Side-chain replacements in a nanobody designed against TusB

One isoleucine stood out on TusB, a sulfurtransferase complex subunit from Pseudomonadota. It sat in a strand and offered the starting nanobody both a backbone for hydrogen bonding and a surface to pack against. All structures and changes in binding described here came from computational predictions, and none was measured.

Target sequence: MLHIINKATPDASLEQCRTLIDPQQDAVLLMADGVLSALASYAYWPQSLAVFALSRDIEARAINAYLAPHIQIIDDAGFVALTEQHAQSISW

Starting nanobody: QVQLQESGGGLVQAGGSLRLSCAKSGRILSVYAMGWFRQAPGKEREFVAAIRWSDGSANYADSVKGRFTILRDKGMNTAYLQMNSLEPEDTAVYYCAATLAQQLLEQHFNFWGQGTQVTVSS

Predicted complex (target, then binder):
Amino acid sequence: MLHIINKATPDASLEQCRTLIDPQQDAVLLMADGVLSALASYAYWPQSLAVFALSRDIEARAINAYLAPHIQIIDDAGFVALTEQHAQSISW
Amino acid sequence: QVQLQESGGGLVQAGGSLRLSCAKSGRILSVYAMGWFRQAPGKEREFVAAIRWSDGSANYADSVKGRFTILRDKGMNTAYLQMNSLEPEDTAVYYCAATLAQQLLEQHFNFWGQGTQVTVSS
């Protein structure tokens, strides 16, 4: 399952997302304003989760230096590959 | 999901050579990079080398530069680690890994092989 965070999602909905994640099978993709949940100061995503963020959205917001260190930065080709590797996705 | 299978490990005398292979398999094979990490007994796992899948550009740990070469064959979906001038300090379990991410730190690799033992005798 691919969990997509593509906006400034409310904390309650992010908590629901986190409770549904299977850390061995699922991944999180952060895009658009959703990349703000990757900030180290927010510390939302556990290091055990595969959490990806689109490089163009990180760069557009100038937050690369402030990301939690386990956040994986991918380009558009990586986005396509990630969506192909998961049969189902859900947006939050 | 990308699956990784290492092969080519074994016992070799100091100064010798080995070639490790790592084949990608699964329905979807796209990755940004493949790499090799190693873990000696009692030590933390450390980066050895990585290769960008699109253009074959390589990065190496300082301890292996000039002795190891990472290669990839896109047609075979396989990465190789050619290890020359092996030293006893190269003894470790070698893990193949792959990532979709642009960073090459261990924490950014999500797909891992089961590891292959390399033992270099003096």

That isoleucine was target Ile73, with each chain numbered sequentially rather than by an antibody scheme. The nanobody's CDR3 lay along its strand and the preceding loop, while CDR1 reached a nearby helix. Every replacement below was in the nanobody, and each candidate was built from, and compared with, the best design so far.

The first candidate was Leu100→Val in CDR3, where the leucine rested against target Phe52 and Leu82. It was predicted to be very harmful, and no reliable bound arrangement emerged. Valine is shorter and branches next to the backbone, so it may have failed to reach this hydrophobic patch or distorted the loop.

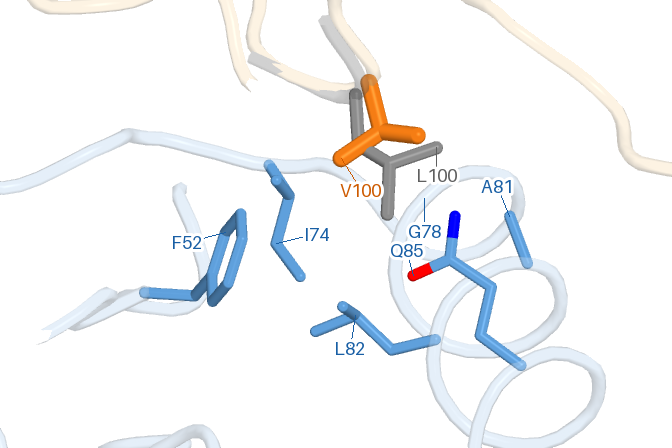
Leu100→Val near target Phe52, Ala81 and Leu82, with the old side chain in gray, the new one in orange and target residues in blue. The close-ups each come from a single predicted structure, whose polar contacts are dashed; a bond that most other predictions lack is treated as absent in the text.

Ile28→Thr/Thr99→Ile/Phe111→Pro involved two loops. In CDR1, Ile28 had leaned on target Glu84, while in CDR3, Thr99 and Phe111 only grazed target Gln72 and Gln85, respectively. The combination was predicted to be severely harmful. The nanobody could not be placed with confidence. Proline may have bent the base of CDR3, but the three effects could not be separated.

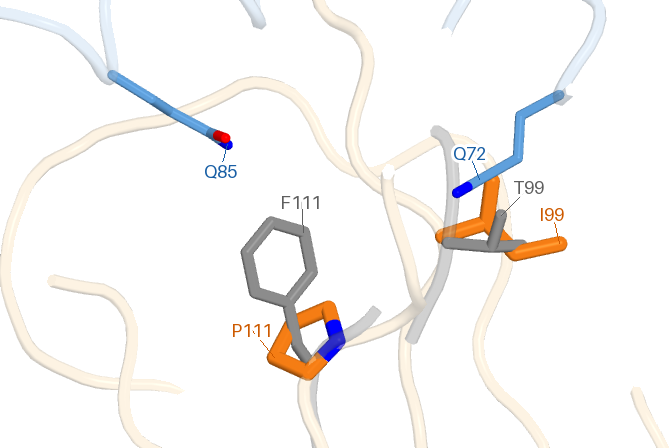
Thr99→Ile and Phe111→Pro laid onto the earlier design's pose, beside target Gln72 and Gln85.

Gln102→Leu changed a CDR3 residue that lay against target Ile73 and shared a backbone-to-backbone hydrogen bond with it. This was predicted to be helpful. Leucine kept both interactions and extended its packing to target Ile74 and Asp75. A backbone bond needs no polar side chain, so leucine probably covered the strand better without giving up the pairing. This became the best design so far.

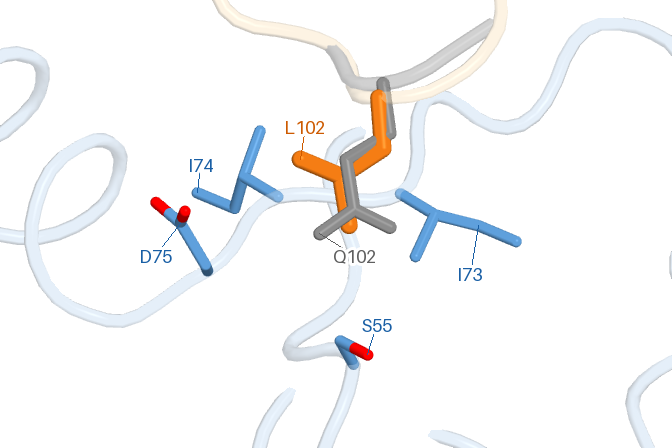
Gln102→Leu with target Ser55, Ile73, Ile74 and Asp75.

Next came Ala33→Ile, at a CDR1 position with no consistent target contact. It was predicted to be very harmful and left no convincing model of the complex. Contacts did not explain this, although a bulky, branched side chain could have crowded the nanobody's own loops. Alanine stayed.

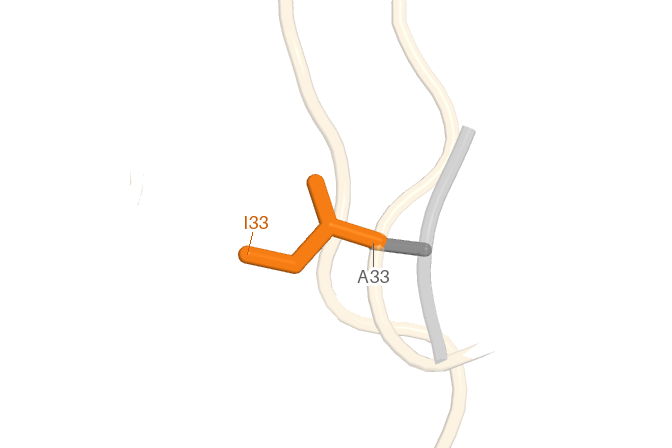
Ala33→Ile, with no target residue close enough to be drawn.

Tyr32→Lys/Leu105→Arg/His108→Phe combined one CDR1 replacement with two in CDR3. Tyr32 had brushed target Asp75, Leu105 had no lasting partner, and His108 had hydrogen-bonded to the backbone of target Pro69 while resting on Gln72. Together they were predicted to be helpful, and all three joined Leu102 in the best design so far.

Lys32 formed a salt bridge with target Asp75, Arg105 supplied a hydrogen bond to the Pro69 backbone, and Phe108 lay against target His70 and Gln72. Elsewhere, nanobody Gln1 gained a backbone hydrogen bond to target Glu84, and nanobody Arg27 settled against target Val80 and Ala81. Nanobody Ile28, Leu100 and Leu102 lost their packing on target Glu84, Leu82 and Ile74, respectively. Plausibly, the charge pair added attraction while arginine took over histidine's polar role, but no single replacement could be credited from this candidate alone.

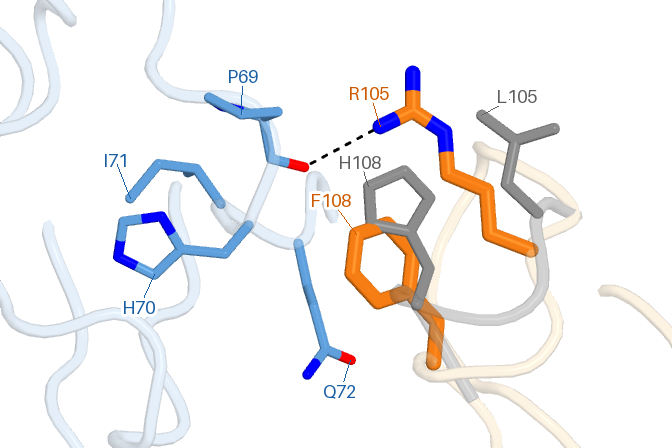
His108→Phe and Leu105→Arg beside target Pro69, His70, Ile71 and Gln72.

Asn110→Thr altered a CDR3 residue that hydrogen-bonded to target Gln72. The swap was predicted to be harmless, with no clear gain. Threonine made only glancing contact with Gln72, suggesting that the bond contributed little. Asparagine was retained.

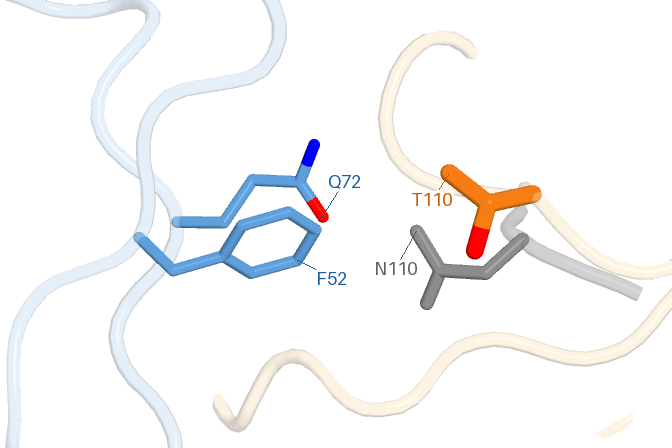
Asn110→Thr near target Phe52 and Gln72.

With Phe108→Leu, CDR3 exchanged the ring lying on target His70 and Gln72 for an aliphatic side chain. It was predicted to be strongly harmful. Leucine still touched both residues, so the identity of the partners did not account for the drop. A broad, flat ring may have fitted that surface in a way that a smaller, branched group could not.

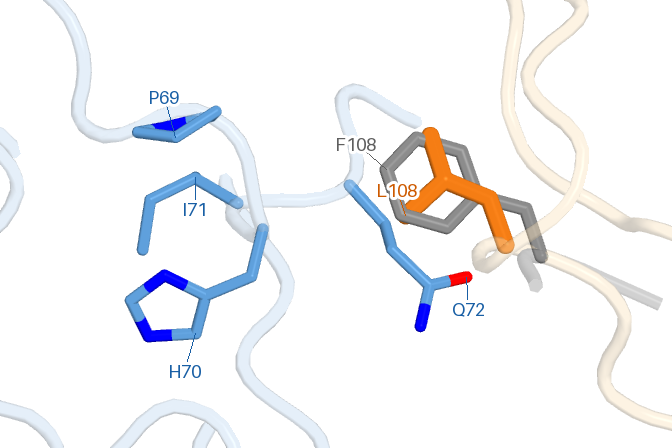
Phe108→Leu alongside target residues Pro69 through Gln72.

In Ser30→Asn/Leu102→Phe/Phe111→Asn, the original CDR1 serine touched target Ala77, Leu102 paired with target Ile73, and Phe111 by now rested on target Gln85. The set was predicted to be very harmful. Asn30 kept the Ala77 contact, and Phe102 held its backbone bond while spreading over target Ser55, Ile73, Ile74 and Asp75. However, Asn111 had no stable partner, nanobody Gln1 lost its bond to target Glu84, and nanobody Arg27 left target Val80 and Ala81. Broader packing on the strand apparently could not offset losses along the helix, though the replacement responsible was unclear.

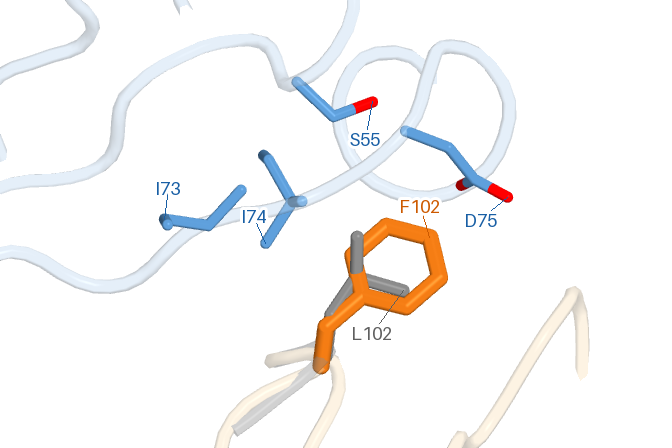
Leu102→Phe with target Ser55, Ile73, Ile74 and Asp75.

Asn110→Asp put a negative charge on the CDR3 residue that bonded to target Gln72. This was predicted to be harmless, leaving binding about level. Aspartate kept the hydrogen bond, probably because it has a similar shape and can also act as an acceptor, and nanobody Leu100 picked up a contact with target Gly78. The change was not carried forward.

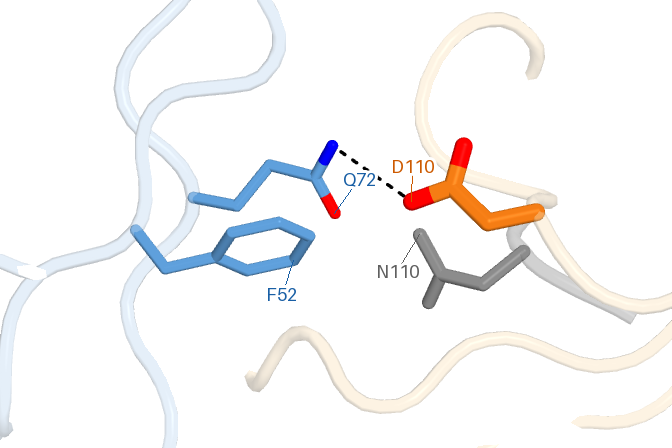
Asn110→Asp beside target Phe52 and Gln72.

Arg105→Phe replaced the CDR3 side chain that bonded to the backbone of target Pro69. The candidate was predicted to be harmful. Phenylalanine found no regular contact with the target, and its ring cannot donate a conventional hydrogen bond to a carbonyl oxygen, which likely explained the cost.

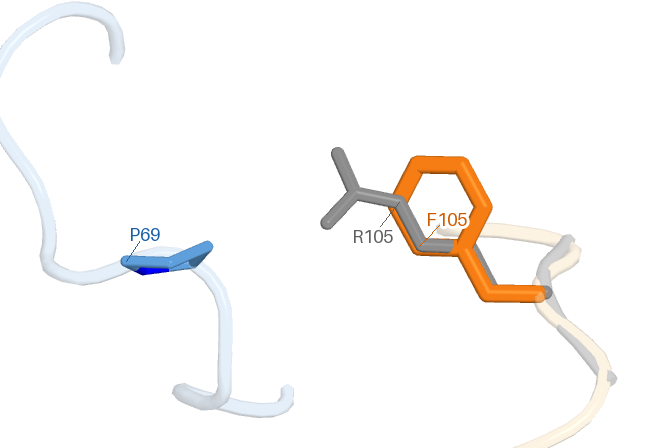
Arg105→Phe near target Pro69.

At the end of CDR3, Phe111→Thr exchanged the ring that rested on target Gln85 for a small polar group. It was predicted to be harmless but no better, so phenylalanine remained. Threonine did not engage the target, and nanobody Asn110 lost its bond to target Gln72. Both interactions therefore seemed dispensable.

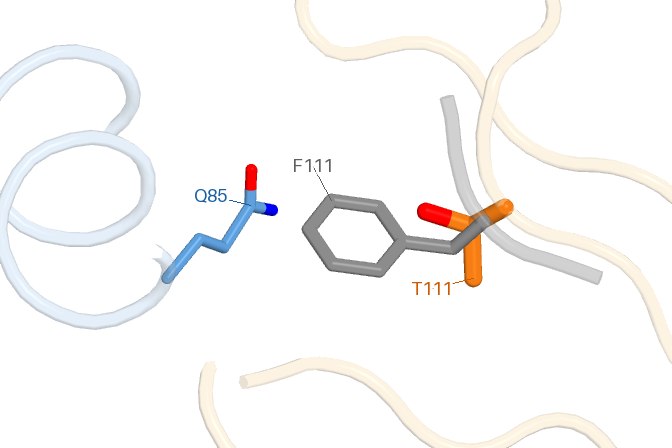
Phe111→Thr next to target Gln85.

Lys32→Arg changed the CDR1 partner in the salt bridge with target Asp75. It was predicted to be severely harmful. Arginine still made the bridge, but nanobody Gln1 no longer bonded to target Glu84, and nanobody Arg27 came away from target Val80 and Ala81. Accommodating the longer side chain may have shifted the nanobody off the helix, so matching the charge was apparently not enough.

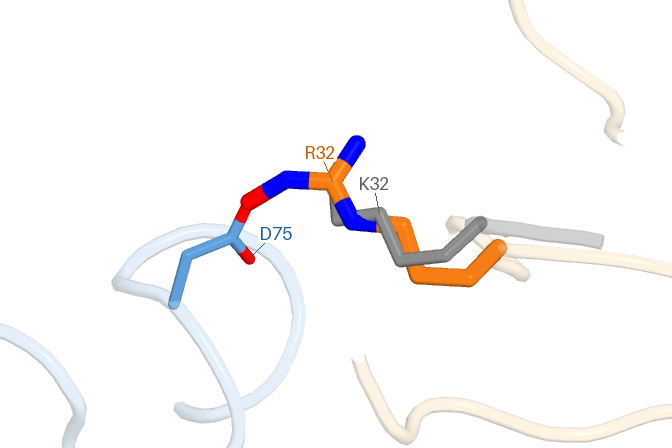
Lys32→Arg with target Asp75.

Gln103→Ser shortened a CDR3 residue that hydrogen-bonded to the backbones of target Ile71 and Ile73 and also lay against the latter. This replacement was predicted to be harmful. Serine held none of those contacts, presumably because it lacked both glutamine's reach and an amide able to donate and accept bonds at separate atoms.

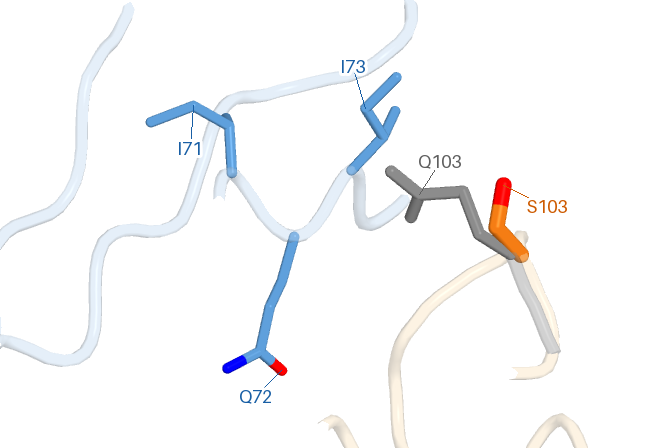
Gln103→Ser beside target Ile71, Gln72 and Ile73.

Another candidate, Arg105→Lys, revisited the CDR3 residue bonded to the backbone of target Pro69. It was predicted to be harmless, with essentially no change. Lysine made the same bond, which, taken with the phenylalanine result, suggested that either long, positively charged donor would serve. The best design so far kept arginine.

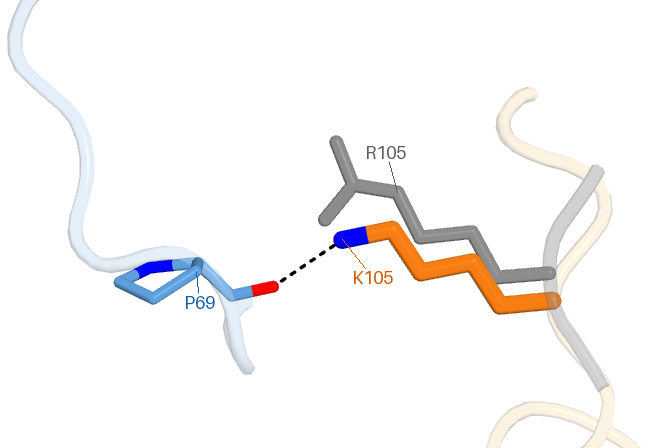
Arg105→Lys near target Pro69.

Ala101→Asp/Gln103→Asn/Phe108→His lay entirely within CDR3. Ala101 had skimmed target Gln72, Ile73 and Ile74, Gln103 had bonded to the target backbone, and Phe108 had covered target His70 and Gln72. The trio was predicted to be very harmful, and no trustworthy binding geometry was found. A charge pressed against the strand, a shorter amide or a more polar ring could each have contributed.

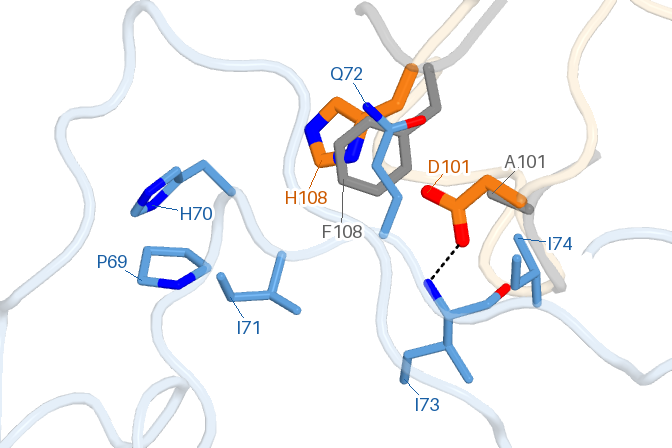
Phe108→His and Ala101→Asp along target residues Pro69 through Ile74.

Ser30→Phe/Leu102→Phe/Phe108→Tyr enlarged the CDR1 residue touching target Ala77, the CDR3 residue paired with target Ile73, and the ring on target His70 and Gln72. It was predicted to be strongly harmful. The complex could not be modelled with confidence, leaving no new contacts to interpret. Crowding was a reasonable guess, but could not be traced to one position.

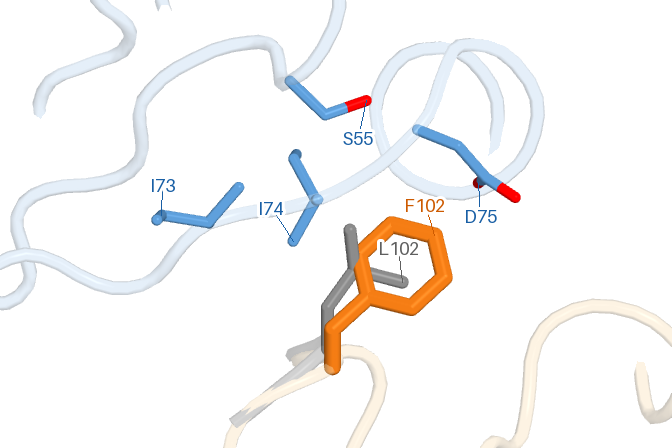
Leu102→Phe among target Ser55, Ile73, Ile74 and Asp75.

Leu100→Ile/Arg105→Gly/Asn110→Lys changed three CDR3 residues. Leu100 now rested on target Ala81, while Arg105 and Asn110 bonded to target Pro69 and Gln72, respectively. This candidate was predicted to be very harmful. Ile100 instead met target Phe52, Ile74 and Gly78, Gly105 had no steady contact, and Lys110 lay against Gln72 without the hydrogen bond. Nanobody Leu102 regained target Ile74, but Phe108 lost target His70. Losing the Pro69 bond and loosening the loop with glycine may have mattered, although neither effect was isolated.

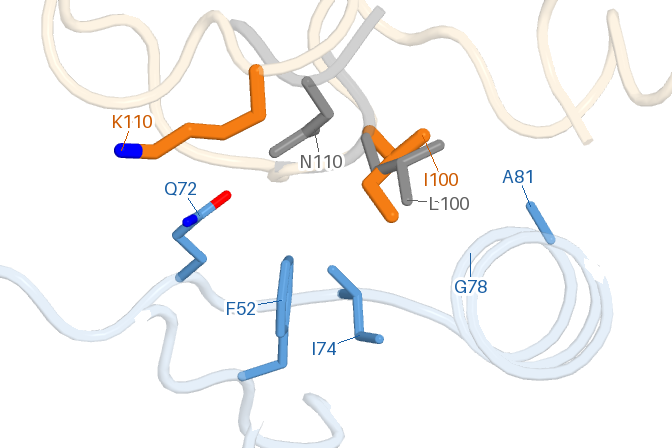
Leu100→Ile and Asn110→Lys with target Phe52, Gln72, Ile74, Gly78 and Ala81.

The best design overall carried Tyr32→Lys/Gln102→Leu/Leu105→Arg/His108→Phe. It was predicted to be a large improvement on the starting nanobody, with moderate confidence in its modelled interface.

Final nanobody: QVQLQESGGGLVQAGGSLRLSCAKSGRILSVKAMGWFRQAPGKEREFVAAIRWSDGSANYADSVKGRFTILRDKGMNTAYLQMNSLEPEDTAVYYCAATLALQLREQFFNFWGQGTQVTVSS

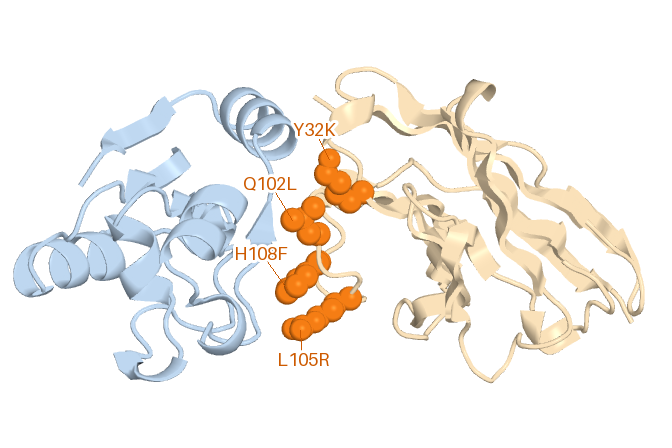
The whole final complex, with the target in pale blue, the nanobody in pale orange and side chains that differ from the start as orange spheres.

Taken together, the predictions favored a CDR3 that followed the target backbone from Pro69 to Ile73. That meant leucine at nanobody position 102 to pack beside the backbone pairing, glutamine at 103 to reach target Ile71 and Ile73, arginine or lysine at 105 to bond to target Pro69, and phenylalanine at 108 to cover target His70 and Gln72. They also favored leucine at 100 against the helix and lysine at 32 opposite target Asp75, with nanobody Gln1 and Arg27 keeping their hold on the helix around target Val80, Ala81 and Glu84.

Nanobody position 110 tolerated threonine or aspartate, and 111 tolerated threonine. The predictions argued against smaller side chains at 100, 103 and 108, a residue unable to donate a hydrogen bond at 105, and added bulk at 33. They also disfavored arginine at 32, which preserved the salt bridge but came with a loss of contacts along the helix.